# Substitutions in a nanobody against HypA

The target is the bacterial hydrogenase maturation nickel metallochaperone HypA.

Target sequence: MSGCGCGCSNSEGGPFSKGKDLVEFVFHAHGGAVRDQKIIQGPLKTVCQECTTSFLLETYLGLCPECGGVHAVAPMSPTAGNIQYAGKEYRLPL

Starting nanobody, numbered sequentially along the chain: DVQLVESGGGLVQPGGSLRLSCAASESDLSLYPVAWYRQGPGEQRELVAVIWPDGDLLYADSVKGRFTISRDNAKNMVYLLMSNLRPEDTAVYYCNRDRGGPWGQGTQVTVSS

Structure prediction before any mutation:
């Protein structure tokens, strides 16, 4: 998105990317303002893509309550079928 | 320790169909969310479909309308019916349940002409 603030991934990690790239896009979007916002259509029911724990993704970026696996969904298309997982080795930046 | 076993994979032409099976010997699958995942070459594992005990379903948008997850409680089986298969569906497919054991070996699906 051309509207991203400083520090956003460019087109390689944009809002149509998958996996870790999408998670990092959401993490950095608008200087970090998006990731903790509640999803506009409400919580999305899903399972953790690492440990299969059923949970609700309530914000555009969130963690599995059991294993801490990092999941995110693009604000432009925030559906449960588009939730992306960053992978087992991913850790959020401090 | 929960042992889930995937089967039903194979080589299929684009547009074809396969039905994958997920079996358990020591766990009643009707009591847990059960999900299918897939992992393509050089890619991380991704969620494909989920069936919850209450019957709720979730499909990844990439397979919606083509794949169907279902459960047969009498046989303690979960299935993934894959229709209109495309080359990008090529992957090893895995099933797992909530707080299941380690990932199994999976079942290979290859879509190629």
């Amino acid at each position: 998105m051309s509207g991203c603030g400083c520090g956003c991934s460019n087109s390689e990690g944009g809002p149509f990317s998958k996996g870790k790239d999408l998670v990092e896009f959401v993490f950095h979007a608008h200087g970090g303002a998006v990731r903790d916002q509640k999803i506009i259509q409400g919580p999305l029911k899903t399972v953790c893509q690492e440990c299969t724990t059923s949970f609700l993704l309530e914000t555009y970026l969130g963690l599995c309550p059991e294993c801490g696996g990092v999941h995110a969904v693009a604000p432009m298309s925030p559906t449960a079928g588009n939730i992306q997982y960053a992978g087992k080795e991913y850790r959020l930046p401090l | 320790d929960v042992q889930l076993v995937e089967s039903g994979g194979g080589l299929v032409q684009p547009g074809g169909s396969l039905r994958l099976s997920c079996a358990a010997s020591e766990s009643d699958l009707s009591l847990y969310p059960v999900a299918w995942y897939r992992q393509g070459p050089g890619e991380q594992r991704e969620l494909v479909a989920v069936i919850w005990p209450d019957g709720d379903l979730l499909y990844a948008d990439s397979v919606k309308g083509r794949f169907t997850i279902s459960r047969d409680n009498a046989k303690n089986m979960v299935y993934l019916l894959m229709s209109n298969l495309r080359p990008e569906d090529t992957a090893v497919y895995y099933c797992n349940r909530d707080r299941g054991g380690p990932w199994g070996q999976g079942t290979q699906v290859t879509v190629s002409s």

All structures and binding effects described here are predicted by computation, and none has been measured.

## Design 1: D56E

D56E is predicted to be strongly deleterious. In the starting design, D56 in the binder's CDR2 forms a salt bridge with K45, on a strand of the target. Glutamate keeps the charge but adds a methylene group. The variant cannot be placed reliably on the target, so the effect of that extra reach is unclear. The starting design remains the running best.

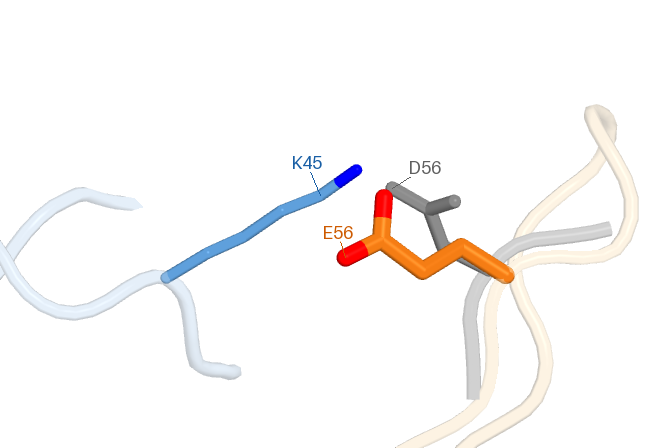
D56E laid onto the earlier pose near target K45, with the old side chain gray, the new one orange and target residues blue. The close-ups each come from a single predicted structure, whose polar contacts are dashed; the text follows the consensus of the predictions, so the two can differ.

## Design 2: V50Y

With V50Y, the design ranks far lower than the running best. The binder's V50, in CDR2, rests against target V47, pairing two small hydrophobic side chains. Tyrosine is both bulkier and more polar, and may suit this spot poorly, although no dependable complex emerges to confirm it. Valine stays.

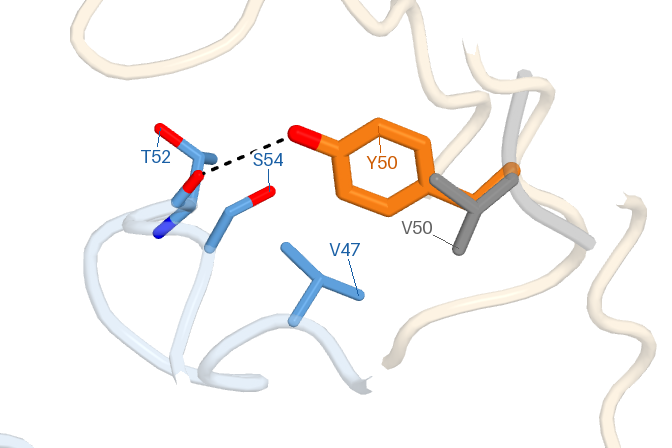
V50Y with target V47, T52 and S54.

## Design 3: P33F

P33F is expected to reduce affinity sharply and is set aside. P33, in the binder's CDR1, only grazes target S54. Phenylalanine brings a large ring with no way to hydrogen bond to the serine hydroxyl. Crowding is a possible cause, but the variant's binding mode is uncertain.

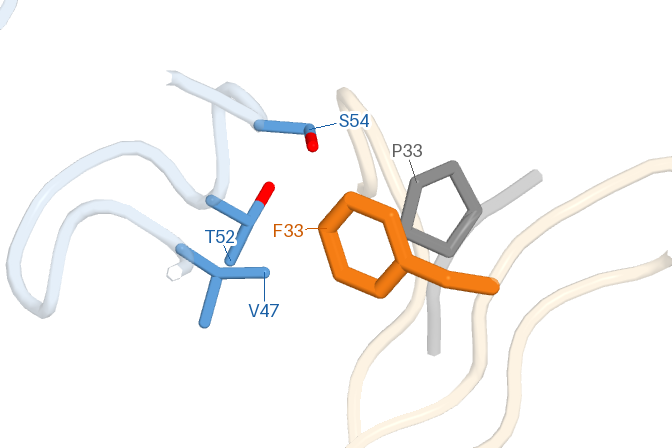
P33F with target V47, T52 and S54.

## Design 4: R99L

The modelled interaction gets much weaker with R99L, so arginine is retained. The binder's R99 lies in CDR3 and makes only marginal contact with target T52 and T53. Leucine replaces a long, charged side chain with a shorter hydrophobic one, and the model no longer settles on a position for the binder. Such light original contacts do not explain the loss.

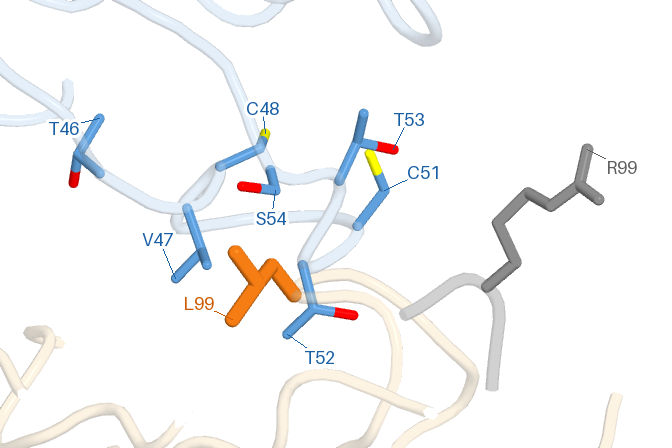
R99L laid onto the earlier pose, with target residues including T52, T53 and S54.

## Design 5: G100Y

G100Y is expected to hurt considerably and is not kept. G100, in the binder's CDR3, just brushes target T52, and the tyrosine variant has no trustworthy docked structure. Glycine can adopt backbone angles that other residues disfavor, so the substitution may disturb the shape of the loop.

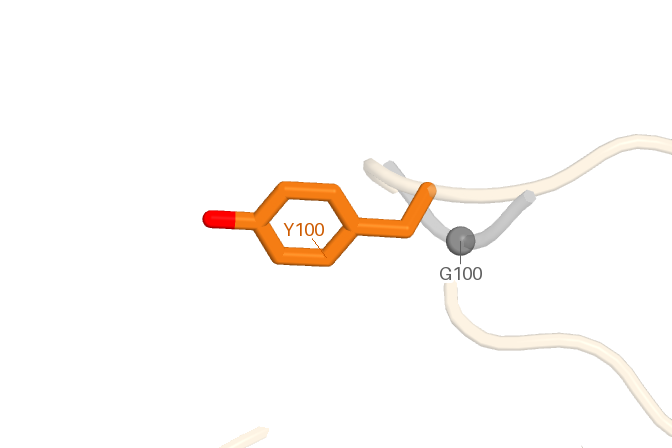
G100Y laid onto the earlier pose, with no target residue close enough to be drawn.

## Design 6: D54K

The D54K design ranks far below the running best and is dropped. Like D56, the binder's D54 in CDR2 forms a salt bridge with target K45. Lysine reverses the charge, plausibly turning attraction into repulsion. This is an inference from the starting structure, since the variant yields no reliable arrangement.

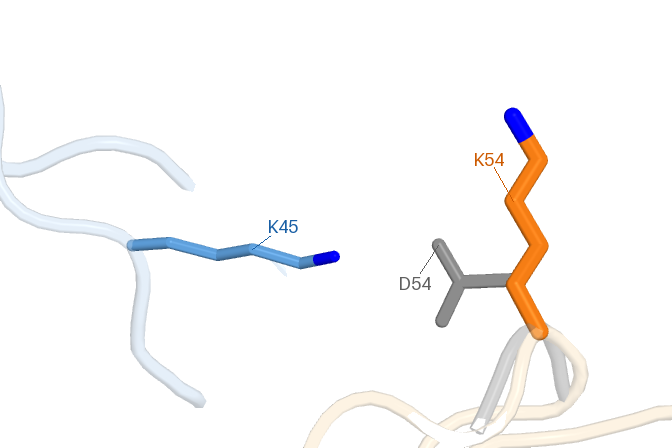
D54K laid onto the earlier pose near target K45.

## Design 7: L58F

L58F is predicted to be highly deleterious, and leucine stays. The binder's L58, in CDR2, nestles against target T46 on a strand and A80 in a loop. Phenylalanine is also hydrophobic, but its rigid, flat ring may fit these small residues less well than branched leucine. Where the variant would sit is unresolved.

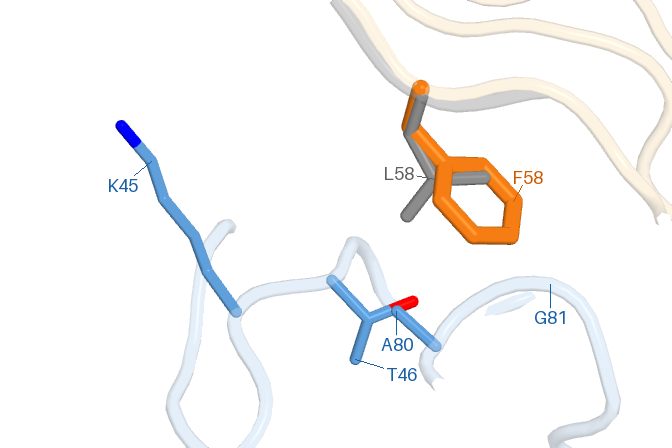
L58F laid onto the earlier pose, with target K45, T46, A80 and G81.

## Design 8: D54E

D54E is predicted to be neutral. The binder's E54 forms a salt bridge with target K45, just as D54 does. Together with D54K, this suggests that charge matters more than side-chain length at this position. With nothing gained, the starting design is still the running best.

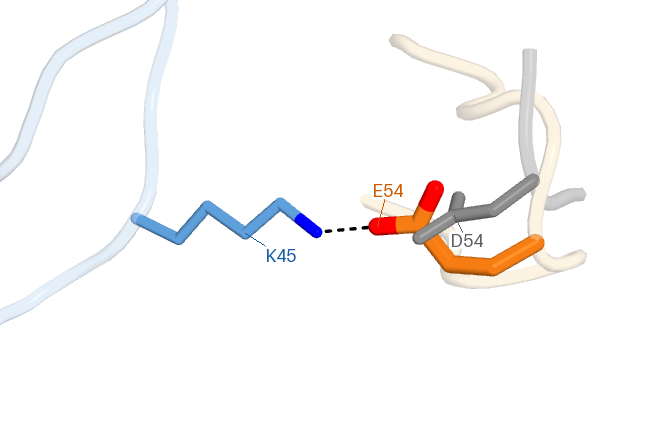
D54E with target K45.

## Design 9: P33E

For P33E, the modelled interaction is much weaker, and the substitution is discarded. Glutamate could in principle accept a hydrogen bond from target S54, which the binder's proline scarcely reaches, but no credible complex is obtained. Glutamate and phenylalanine differ in chemistry yet are both larger than proline, so limited room is a possible common cause.

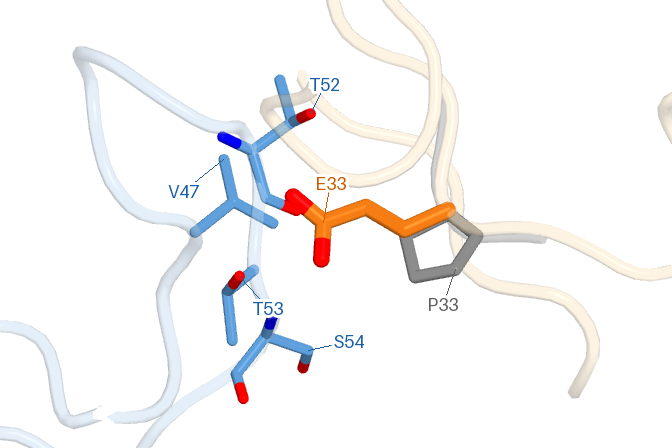
P33E laid onto the earlier pose, with target V47, T52, T53 and S54.

## Design 10: L58Y

L58Y is expected to reduce affinity greatly and is not adopted. It replaces the binder's leucine against target T46 and A80 with another aromatic residue, and again the placement is uncertain. Adding a hydroxyl offers no rescue, which points to the ring's size or shape as the likely difficulty.

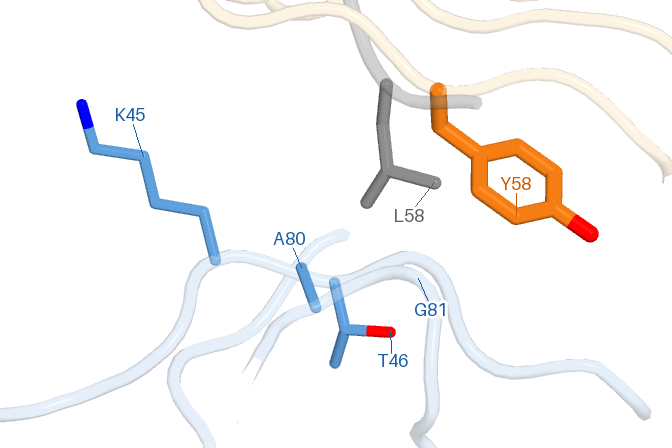
L58Y with target K45, T46, A80 and G81.

## Design 11: V50T

V50T ranks far lower than the running best, so valine is kept. Threonine is nearly the same shape as valine, but swaps a methyl group for a hydroxyl where the binder meets target V47. No dependable structure results. Since both threonine and tyrosine fare badly, bulk alone is an unlikely explanation, and the site appears to favor a nonpolar partner.

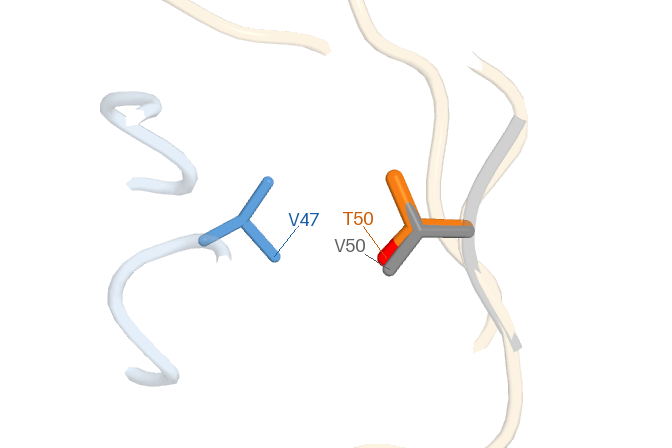
V50T laid onto the earlier pose near target V47.

## Design 12: G100F

G100F is expected to hurt badly and is left behind. The binder's glycine has only a glancing contact with target T52, and the phenylalanine variant, like the tyrosine one, cannot be positioned with confidence. The contacts explain neither result, though both are consistent with a CDR3 that needs a small or flexible residue here.

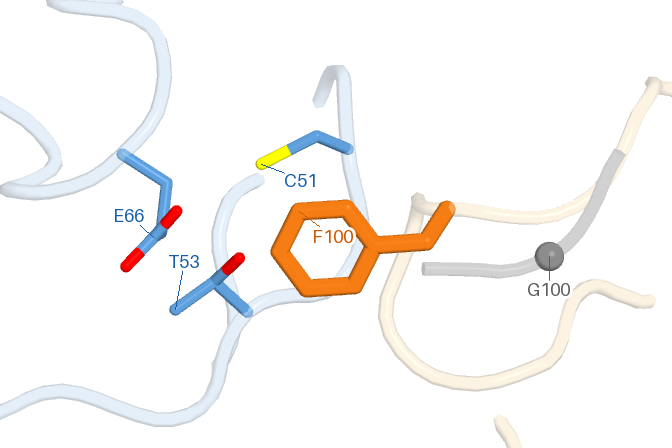
G100F laid onto the earlier pose, with target C51, T53 and E66.

## Design 13: D98E

D98E is expected to enhance affinity. D98, in the binder's CDR3, only skims target T52, T53 and S54. E98 lies against target T53 and hydrogen bonds to the backbone of target S54. The extra methylene apparently brings the carboxylate within reach of the main chain while adding some contact surface. D98E is carried forward, and this design becomes the running best.

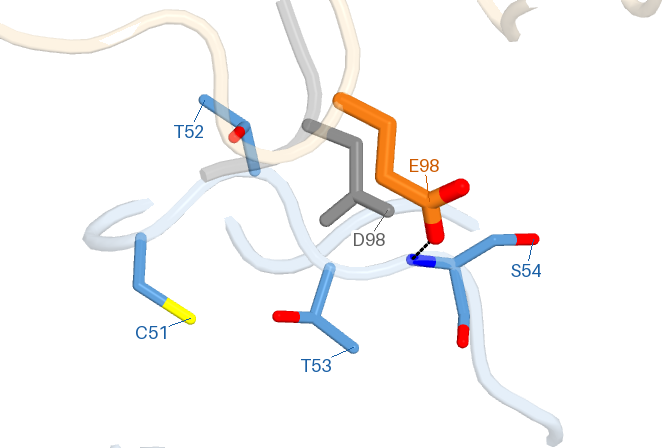
D98E with target C51, T52, T53 and S54.

## Design 14: L58F

Added to the D98E design, L58F ranks far lower and is again rejected. This time the complex can be examined. The binder's L58 contacts target T46 and A80, whereas F58 contacts A80 and G81, leaving the strand for the loop. In CDR3, binder N96 loses its contact with target T52, and binder R97 and R99 lose their backbone hydrogen bonds to it. The ring may shift the whole binder, with costs well away from the substitution.

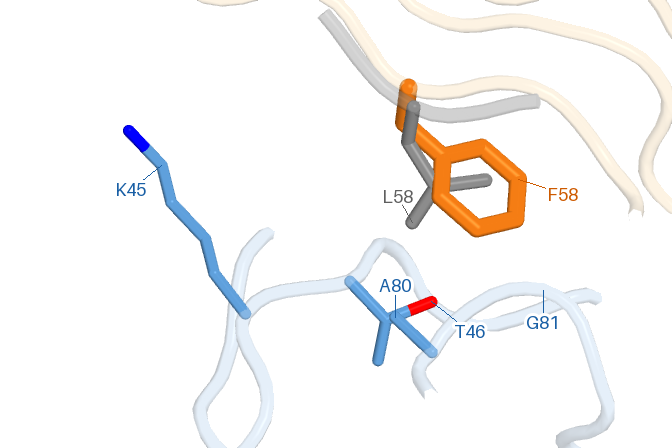
L58F with target K45, T46, A80 and G81.

## Design 15: D56E

On the D98E background, D56E is predicted to be neutral and is not carried forward. The binder's E56 keeps the salt bridge with target K45 and also lies against that lysine, but binder D54 loses its own bridge to it. The gain and loss may cancel. The same substitution is strongly deleterious in the predictions for the starting design, a difference that these contacts do not explain.

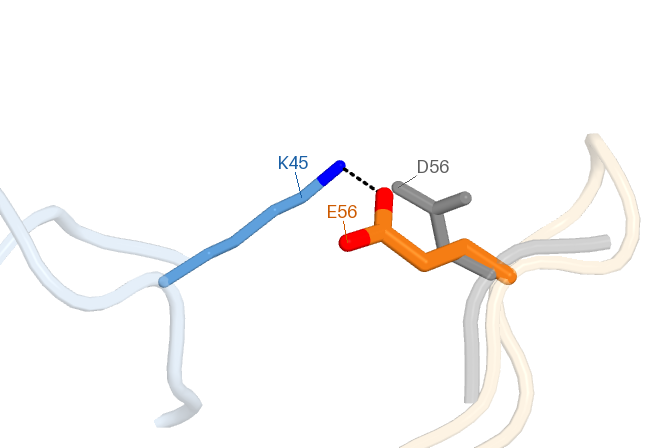
D56E with target K45.

## Design 16: W52T

The modelled interaction weakens greatly with W52T. In the running best, W52 in the binder's CDR2 covers target K45, T46 and V47 and hydrogen bonds to target S54. Its indole supplies both a broad surface and an NH donor, whereas the much smaller threonine makes no persistent contact with the target.

Elsewhere, binder framework residue Y37 gains hydrogen bonds to target T52 and the backbone of target C48, along with contact with target Q49. The salt bridge from binder D54 to target K45 disappears, as do the contacts of binder N96 and R97 with target T52. The gains apparently cannot make up for the losses, and tryptophan stays.

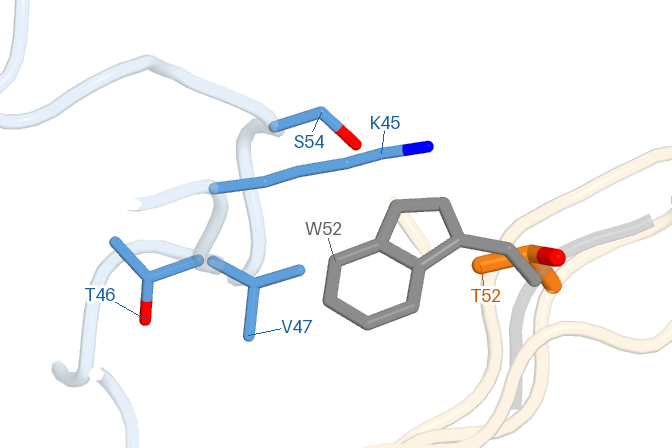
W52T with target K45, T46, V47 and S54.

## Design 17: R97L

R97L is predicted to be strongly deleterious, leaving the running best unchanged. R97, in the binder's CDR3, hydrogen bonds to target T52 through its own backbone, and L97 preserves that bond. The target contacts therefore do not account for the result. Arginine might support the loop's conformation or contribute through its charge.

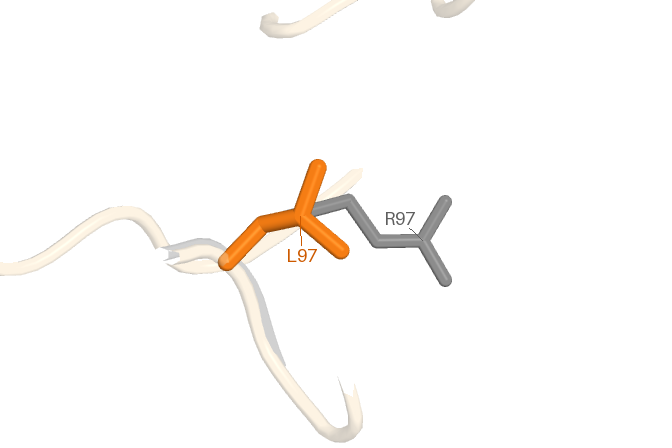
R97L, with no target residue close enough to be drawn.

## Design 18: P33T

With P33T added to D98E, the design ranks higher and becomes the running best. The binder's P33 only lightly contacts target V47 and S54, while T33 hydrogen bonds to that serine. Threonine offers a hydroxyl on a compact side chain, probably fitting where phenylalanine and glutamate do not.

Binder Y37 also gains hydrogen bonds to target T52 and the backbone of target C48, and settles against target Q49. Binder D54 gives up its bridge to target K45, and binder N96 and R97 lose their contacts with target T52. The same exchange accompanies W52T, so it cannot by itself explain the improvement. The likely advantage is adding the T33 hydrogen bond while keeping the tryptophan.

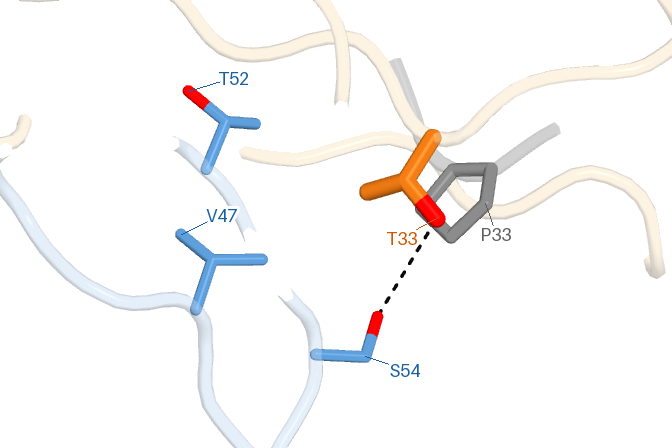
P33T with target V47, T52 and S54.

## The final design

The best design overall is P33T/D98E, which ranks far higher than the starting design and has a confidently predicted interface.

Final sequence: DVQLVESGGGLVQPGGSLRLSCAASESDLSLYTVAWYRQGPGEQRELVAVIWPDGDLLYADSVKGRFTISRDNAKNMVYLLMSNLRPEDTAVYYCNRERGGPWGQGTQVTVSS

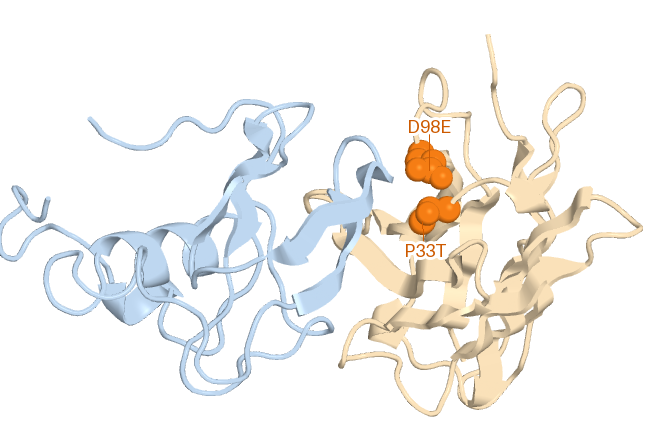
The final complex, with the target pale blue, the binder pale orange and the side chains changed by P33T/D98E as orange spheres.

## What the predictions favor against HypA

The predicted interface centers on the target's strand residues K45 to C48, T52 and S54. At binder position 52, the predictions favor a broad aromatic residue, with tryptophan covering target K45 to V47 and bonding to target S54. A small hydroxyl-bearing residue at position 33 engages the same serine. Compact aliphatic side chains suit position 50, facing target V47, and position 58, facing target T46 and A80.

Target K45 favors an acidic partner, supplied in the final design by binder D56, and either acid is tolerated at position 54 in the starting design. Glutamate is preferred to aspartate at position 98, although its contacts are not among the main ones of the final model.

The binder's framework also contributes, though no substitution tests it. Binder Y37 engages target C48, Q49 and T52, and binder L47 lies against target V47 and Q49. Binder R45 and E46 form salt bridges with target E50 and K18, respectively, and binder W103 rests on target E50. Binder Q44 bonds to the backbone of target Y85, and binder D61 to target T79 and G81.

The predictions disfavor aromatic rings at binder positions 33, 50, 58 and 100, glutamate at 33, a hydroxyl at 50, shrinking W52, a positive charge at 54, and leucine in place of R97 or R99. They favor keeping the close-fitting hydrophobic contacts and making modest changes that bring a hydrogen-bonding group within reach of target S54.